# A nanobody against the sulfurtransferase TusA

Target, TusA: MSMQVAKTLDLKGLSCPLPIVKTAQAIKELASGQLIEALATDPGSVADFNAWCRSTGNELVEQTEQDGVFRFVIRKK

Starting nanobody: DVQLQESGGGLVQAGGSLRLSCAASGSTFSPPIRGWWRQAPGKEREFVARILEGGSTYLADSVKGRFTISIDSAENTLALQMNRLKPEDTAVYYCFAFDGGLYWGQGTQVTVSS

A model of the two together, with the target as the first chain:
């Protein structure tokens, strides 16, 4: 069964810290355990999302890259 | 809440150096992400650099090799060392911090004369 995300954010073209800021805003609307997907192009986002997840306790469930787009799937704690 | 204040801006000759500092109100603010953006006259704000709580840094291509971002552990202040400055670096520099909320400083003017 594929992971079912509650929301997908298009954050392509945005620079640090905006991908994290927008993800943090959107995840407030989710229930604990739900998934949010973020798509970003800023290479700095990889370390940013890892640091933000570590600091908040949200789980980074999946991180992939294809054609310059970084895909993050995050579970709200 | 938290207020950020930049200092260290000014007028400098091309090829020169400046060091910007950013202090937070309160003694214990330690966000996971801190950094700098800048806005040149007639242009939109652009990312300059950020540093993570763990020390990892990331800089815009236009400043790599010339700028260094750091945290002064003694003062718990964010710093931006700017070397080999060019007229293109002329801008208002804003520090930012993110800890679940996004905080911006008021900005400090950097002017690089040719």
């Amino acid at each position: 069964m594929s992971m079912q995300v509650a929301k997908t954010l298009d954050l392509k073209g945005l620079s640090c810290p905006l991908p994290i800021v927008k993800t943090a805003q959107a995840i407030k609307e989710l229930a604990s355990g739900q998934l949010i997907e973020a798509l970003a192009t800023d290479p700095g986002s990889v370390a940013d999302f890892n640091a933000w997840c570590r600091s908040t306790g949200n789980e980074l469930v999946e991180q992939t890259e294809q054609d310059g787009v970084f895909r993050f799937v995050i579970r709200k704690k | 809440d938290v207020q950020l204040q930049e200092s260290g801006g000014g007028l400098v000759q091309a090829g020169g150096s400046l060091r910007l500092s950013c202090a937070a109100s309160g003694s214990t603010f330690s966000p996971p992400i801190r950094g700098w953006w800048r806005q040149a006259p007639g242009k939109e704000r652009e990312f300059v650099a950020r540093i993570l709580e763990g020390g990892s840094t990331y800089l815009a291509d236009s400043v790599k090799g010339r700028f260094t971002i750091s945290i002064d552990s003694a003062e718990n202040t964010l710093a931006l060392q700017m070397n080999r400055l060019k007229p293109e670096d002329t801008a208002v520099y804003y520090c930012f911090a993110f800890d679940g909320g996004l905080y911006w400083g008021q900005g400090t003017q950097v002017t690089v004369s040719s």

The site on TusA comprised loop residues Ser15, Cys16, Pro17 and Asp42, a nonpolar helical stretch (Leu18, Ile20, Val21, Ala24), and another helical stretch from Pro43 to Ser55 that included the acidic Asp48. The nanobody met it with framework residues and its three variable loops, CDR1 to CDR3. Residues are numbered sequentially along each chain, not by an antibody scheme.

All structures and binding effects described here were computed, not measured. Each step was compared with the baseline, the best design up to that point.

## Contacts with the helices and Asp42

Step 1 changed the binder's Ile33 to Phe in CDR1 and Phe98 to Asn in CDR3. Ile33 had touched the target's Ile20 and Asp48, while Phe98 lay against Ile20, Val21, Ala24 and Trp52. The variant was predicted to bind far less strongly. It could not be placed reliably on TusA. Asparagine may have suited the nonpolar patch poorly, or the new ring may have crowded it, but the two effects were not separated.

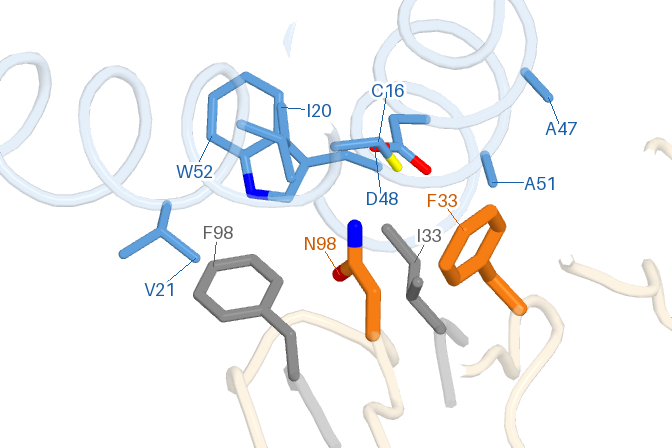
Ile33 to Phe and Phe98 to Asn near target Ile20, Val21 and Trp52, with old side chains gray, new ones orange and target residues blue. Here and below, any dashes link polar atoms that lie close in one sampled model; the text counts only contacts that most of the models share.

Step 2 changed Tyr58 to Arg in CDR2. The tyrosine had hydrogen-bonded to the target's Asp42 and rested on Pro43 and Gly44. The modeled complex suggested that the substitution loosened binding. Arginine formed a salt bridge with Asp42 and still touched Gly44, but lost Pro43, while the binder's Phe96 gained contact with Cys16. The charge pair may not have repaid the cost of desolvating and ordering a long, flexible side chain.

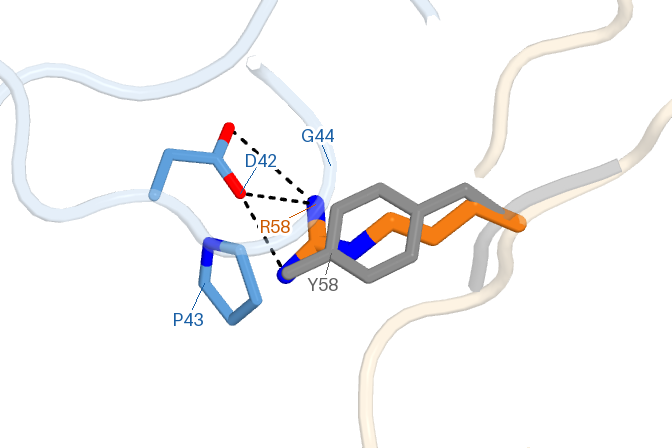
Tyr58 to Arg beside target Asp42, Pro43 and Gly44.

## Around Cys16 and Asp48

Step 3 changed Arg50 to Pro in CDR2 and Phe96 to Trp in CDR3. Arg50 had touched the target's Cys16, hydrogen-bonded to the Gly44 backbone and formed a salt bridge with Asp48; Phe96 had rested on Pro17. Against TusA, the pair made for a much worse predicted binder. No dependable complex emerged. Proline cannot supply arginine's polar bonds and tryptophan needs extra room, so either could have been responsible.

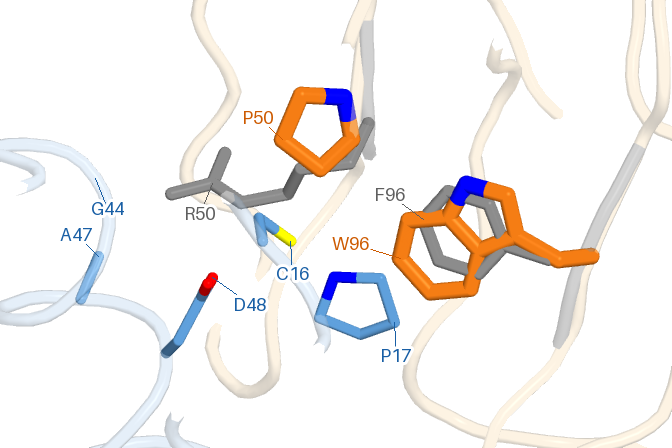
Arg50 to Pro and Phe96 to Trp, laid onto the earlier design's pose, near target Cys16, Pro17 and Asp48.

Step 4 changed Arg50 to Ser alone, replacing the partner of the target's Cys16, Gly44 and Asp48 with a small polar residue. This variant was expected to bind far less strongly. Its position on the target was uncertain. Serine can form hydrogen bonds, but it is uncharged and was presumably too short to reach those partners.

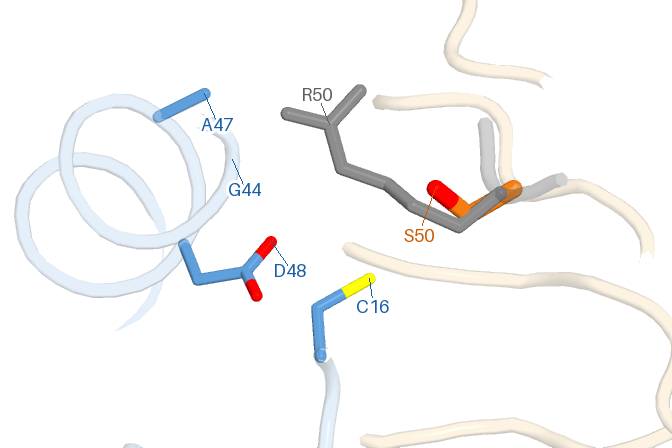
Arg50 to Ser near target Cys16, Gly44 and Asp48.

Step 5 changed Arg50 to Phe, offering the same target residues a large nonpolar ring. Modeling suggested that binding loosened greatly. Again no binding mode could be trusted. Bulk was evidently not enough, probably because the ring could neither balance Asp48 nor donate a hydrogen bond to Gly44.

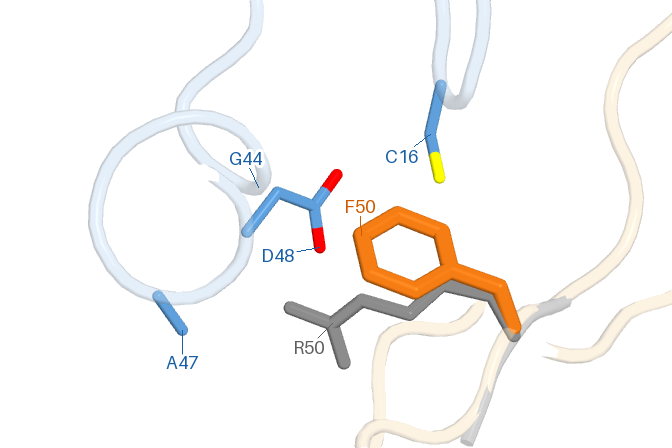
Arg50 to Phe, laid onto the earlier design's pose, near target Cys16, Gly44 and Asp48.

## CDR1 and CDR2 along the Ala47 to Ser55 stretch

Step 6 changed Ser30 to Gly in CDR1 and Ser56 to Asn in CDR2. Neither serine had been in steady contact with TusA. Together the substitutions made for a better predicted binder, which became the baseline. Gly30 stayed clear of the target and Asn56 only grazed its Ala47. These contacts did not explain the gain, and neither substitution could be credited alone.

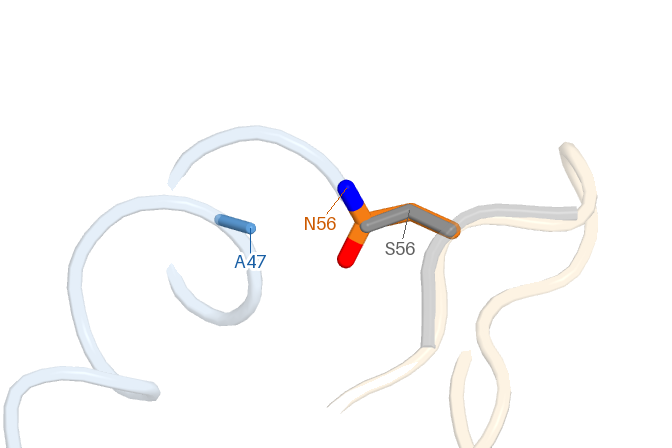
Ser56 to Asn beside target Ala47.

Step 7 changed Pro32 to Leu in CDR1, where proline had touched the target's Ser55. The Leu32 variant was predicted to bind more strongly, and it became the baseline. Leucine settled against Ala51 and Trp52. Elsewhere, the binder's Ile33 lost contact with Asp48, Trp37 with Pro17, and Leu52 with Ala51. Covering a nonpolar part of the helix with a longer hydrophobic side chain likely outweighed those losses.

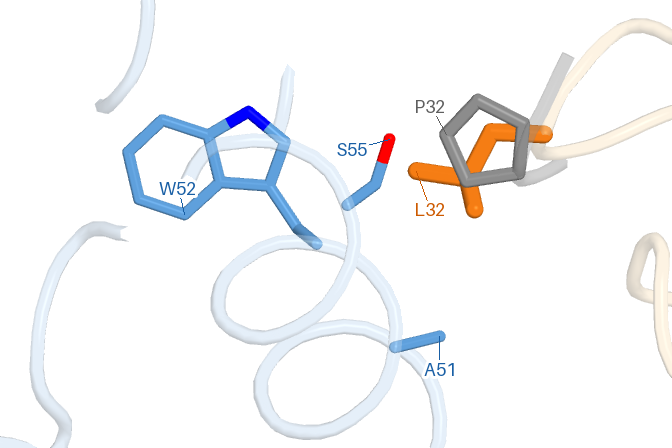
Pro32 to Leu near target Ala51, Trp52 and Ser55.

Step 8 changed Gly54 to Thr in CDR2, at a position with no lasting target contact. The modeled complex suggested essentially unchanged binding, so glycine was kept. Threonine brushed the target's Arg54, and the binder's Ile33 regained Asp48. Both contacts were apparently too marginal to matter.

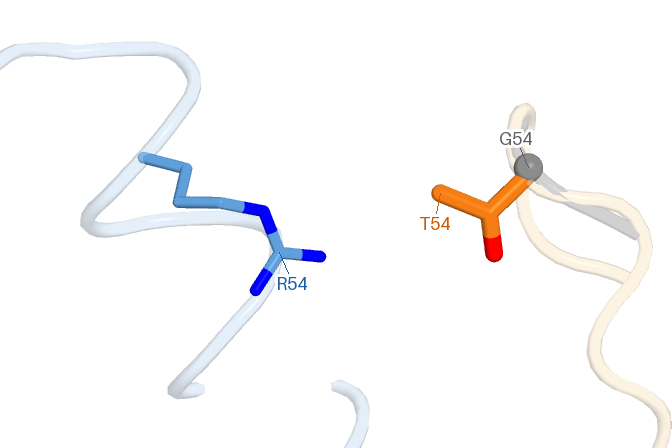
The binder's Gly54 to Thr beside target Arg54.

## Contacts with the target loops

Step 9 changed Phe96 to Tyr. In the current baseline, this CDR3 ring lay against the target's Cys16 and Pro17. The substitution made for a much worse predicted binder. The variant had no reliable placement. Since tyrosine differs only by a hydroxyl, the position may have lacked room or a hydrogen-bond partner for that group.

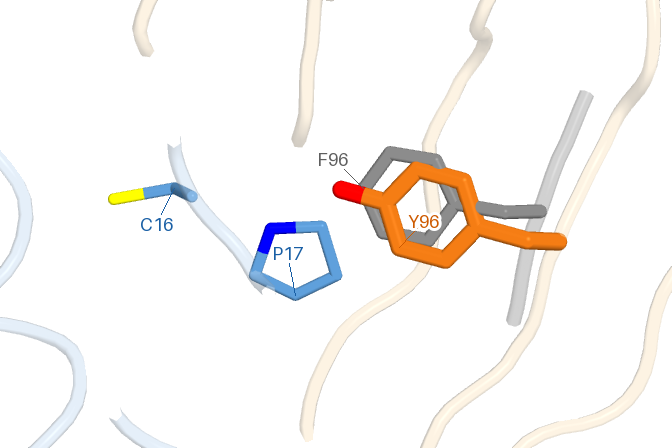
Phe96 to Tyr near target Cys16 and Pro17.

Step 10 combined Gly54 to Thr with Tyr58 to Ala. Gly54 had no steady partner, and Tyr58 now touched the target's Pro43 and Gly44 without its earlier hydrogen bond to Asp42. The variant was computed to bind about as strongly, and the baseline stood. Thr54 skimmed the target's Arg54, while Ala58 made no steady contact. Because Thr54 alone had been neutral, the tyrosine ring seemed dispensable in this baseline. The result of step 2 may therefore have reflected a cost of arginine itself, or a larger role for tyrosine in the starting design.

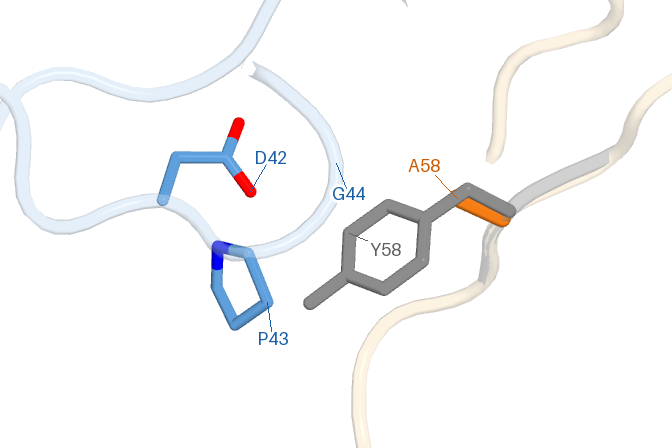
Tyr58 to Ala near target Asp42, Pro43 and Gly44.

## CDR3 and the Pro17 to Val21 patch

Step 11 changed Gly100 to Ser, at a CDR3 position that had not engaged the target. Modeling suggested little change in binding, and the substitution was not kept. Serine also stayed away from TusA, which probably explained its lack of effect.

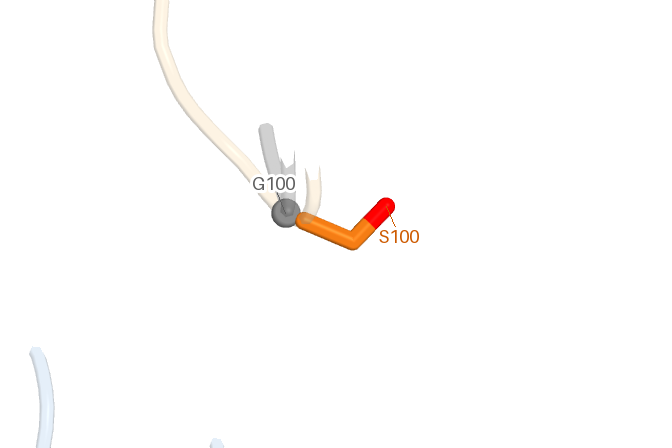
Gly100 to Ser, with no target residue close enough to be drawn.

Step 12 changed Leu102 to Ile, also in CDR3. Leucine had rested on the target's Pro17 and Val21. The result was a comparable predicted binder, and leucine was retained. Isoleucine kept both partners, while the binder's Ile33, Tyr58 and Phe98 picked up Asp48, Asp42 and Ala24, respectively. Either branched hydrocarbon seemed to suit this nonpolar patch, and the added contacts brought no clear benefit.

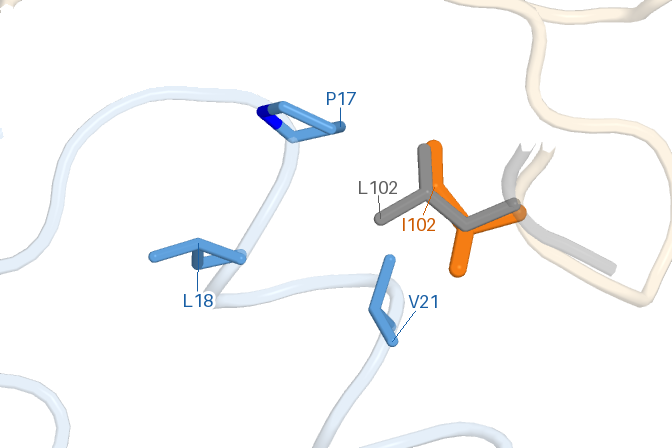
Leu102 to Ile near target Pro17, Leu18 and Val21.

## CDR2 and neighboring positions

Step 13 changed Arg50 to Ala. The arginine still touched the target's Cys16 and bonded to Gly44 and Asp48. The Ala50 variant was predicted to bind far less strongly. No credible complex was obtained. As with serine and phenylalanine, the likely cause was the loss of a long, positively charged hydrogen-bond donor, which the substitutions adopted in the meantime did not offset.

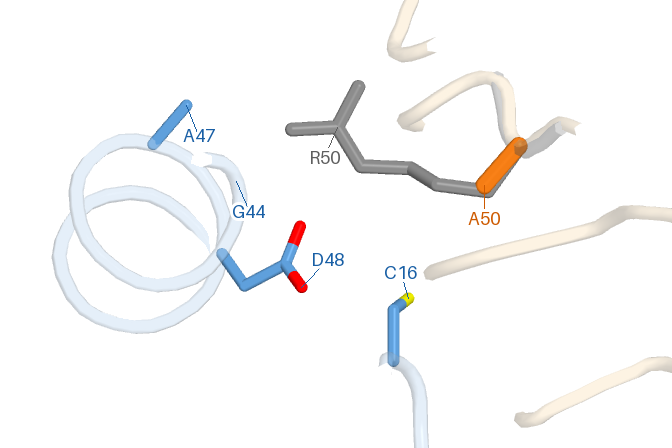
Arg50 to Ala, laid onto the earlier design's pose, near target Cys16, Gly44 and Asp48.

Step 14 changed the binder's Leu32 back to Pro and its Leu52 to Met. Leu32 had covered the target's Ala51 and Trp52, and Leu52 had touched Ala47 and Asp48. The modeled complex suggested much looser binding. Pro32 had no steady partner, and Met52 kept only Ala47. The binder's Ile33 lost Ile20, and Trp37 and Phe47 both lost Ser15, although Trp37 regained Pro17. Undoing step 7 probably accounted for some of the decline; methionine's share was not isolated.

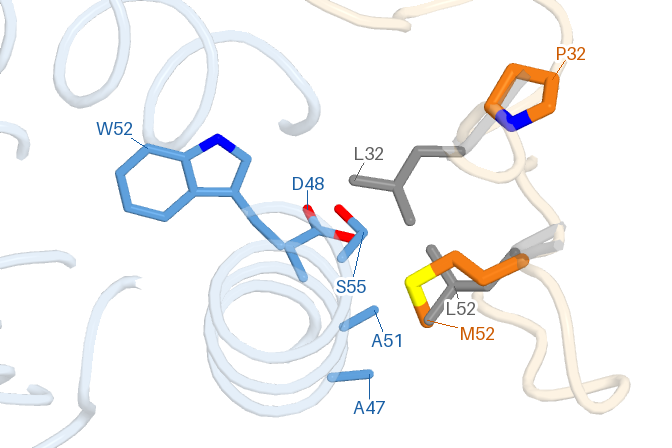
Leu32 to Pro and Leu52 to Met near target Ala47, Asp48, Ala51 and Trp52.

Step 15 changed Glu53 to Ser and Gly54 to Thr, both at CDR2 positions without steady target contact. The pair made for an essentially unchanged predicted binder and was not adopted. Neither new residue engaged TusA, suggesting that this part of the loop contributed little, even when a negative charge was removed.

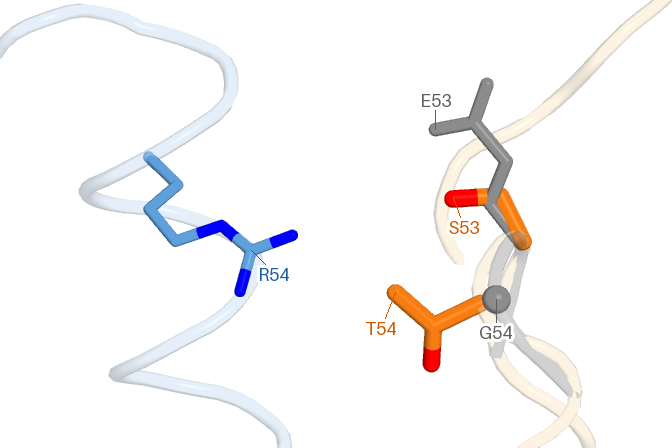
The binder's Glu53 to Ser and Gly54 to Thr, with target Arg54.

## CDR3 against Cys16 and Pro17

Step 16 changed Phe96 to His, exchanging the ring on the target's Cys16 and Pro17 for a smaller one. The variant was expected to bind far less strongly. Its placement was unreliable. Histidine and tyrosine differ in size but both add polar atoms, so this position appeared to need a nonpolar ring.

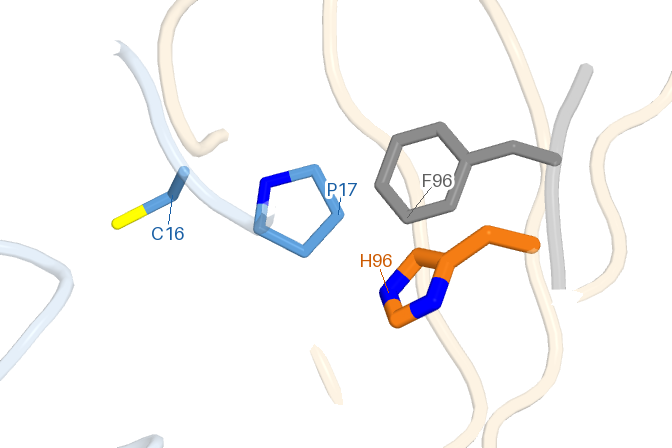
Phe96 to His near target Cys16 and Pro17.

## The resulting interface

The best design carried Ser30 to Gly, Pro32 to Leu and Ser56 to Asn. It was predicted to bind far better than the starting nanobody, with a confidently modeled interface.

Final nanobody: DVQLQESGGGLVQAGGSLRLSCAASGSTFGPLIRGWWRQAPGKEREFVARILEGGNTYLADSVKGRFTISIDSAENTLALQMNRLKPEDTAVYYCFAFDGGLYWGQGTQVTVSS

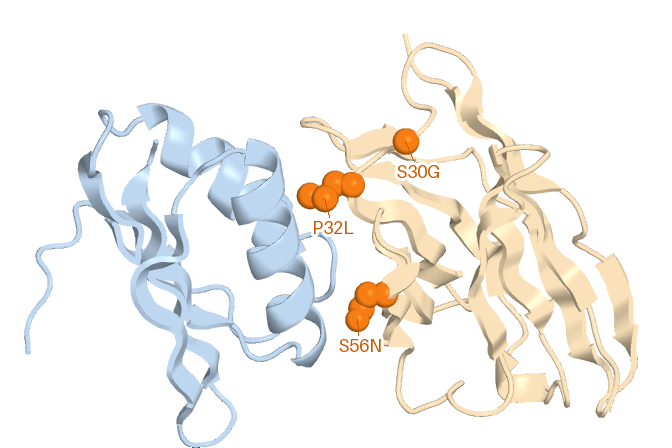
The whole final complex, with TusA pale blue, the nanobody pale orange and side chains that differ from the start as orange spheres.

The predictions favored two anchors in the binder: Arg50, reaching the target's Gly44 backbone and Asp48, and Phe96, a nonpolar ring against Cys16 and Pro17. They also favored leucine over proline at position 32, facing Ala51 and Trp52, and accepted leucine or isoleucine at 102, facing Pro17 and Val21. Gly30 and Asn56 were favored as a pair, for unclear reasons.

The binder's Ile33 and Phe98 covered the nonpolar helix at Ile20 and Val21, and its Leu52 lay on Ala47 and Asp48, but none was varied alone. Framework residues Trp37 and Phe47, never varied, held the target's Ser15 and Cys16, with Trp37 hydrogen-bonded to the Cys16 backbone. Binder positions 53, 54 and 100 tolerated the small polar residues tried, and 58 tolerated alanine alongside Thr54.

Overall, the predictions favored keeping the nonpolar surfaces covered and Asp48 paired, while avoiding uncharged replacements for Arg50, polar rings at 96, arginine at 58, and the combination of Phe33 with Asn98.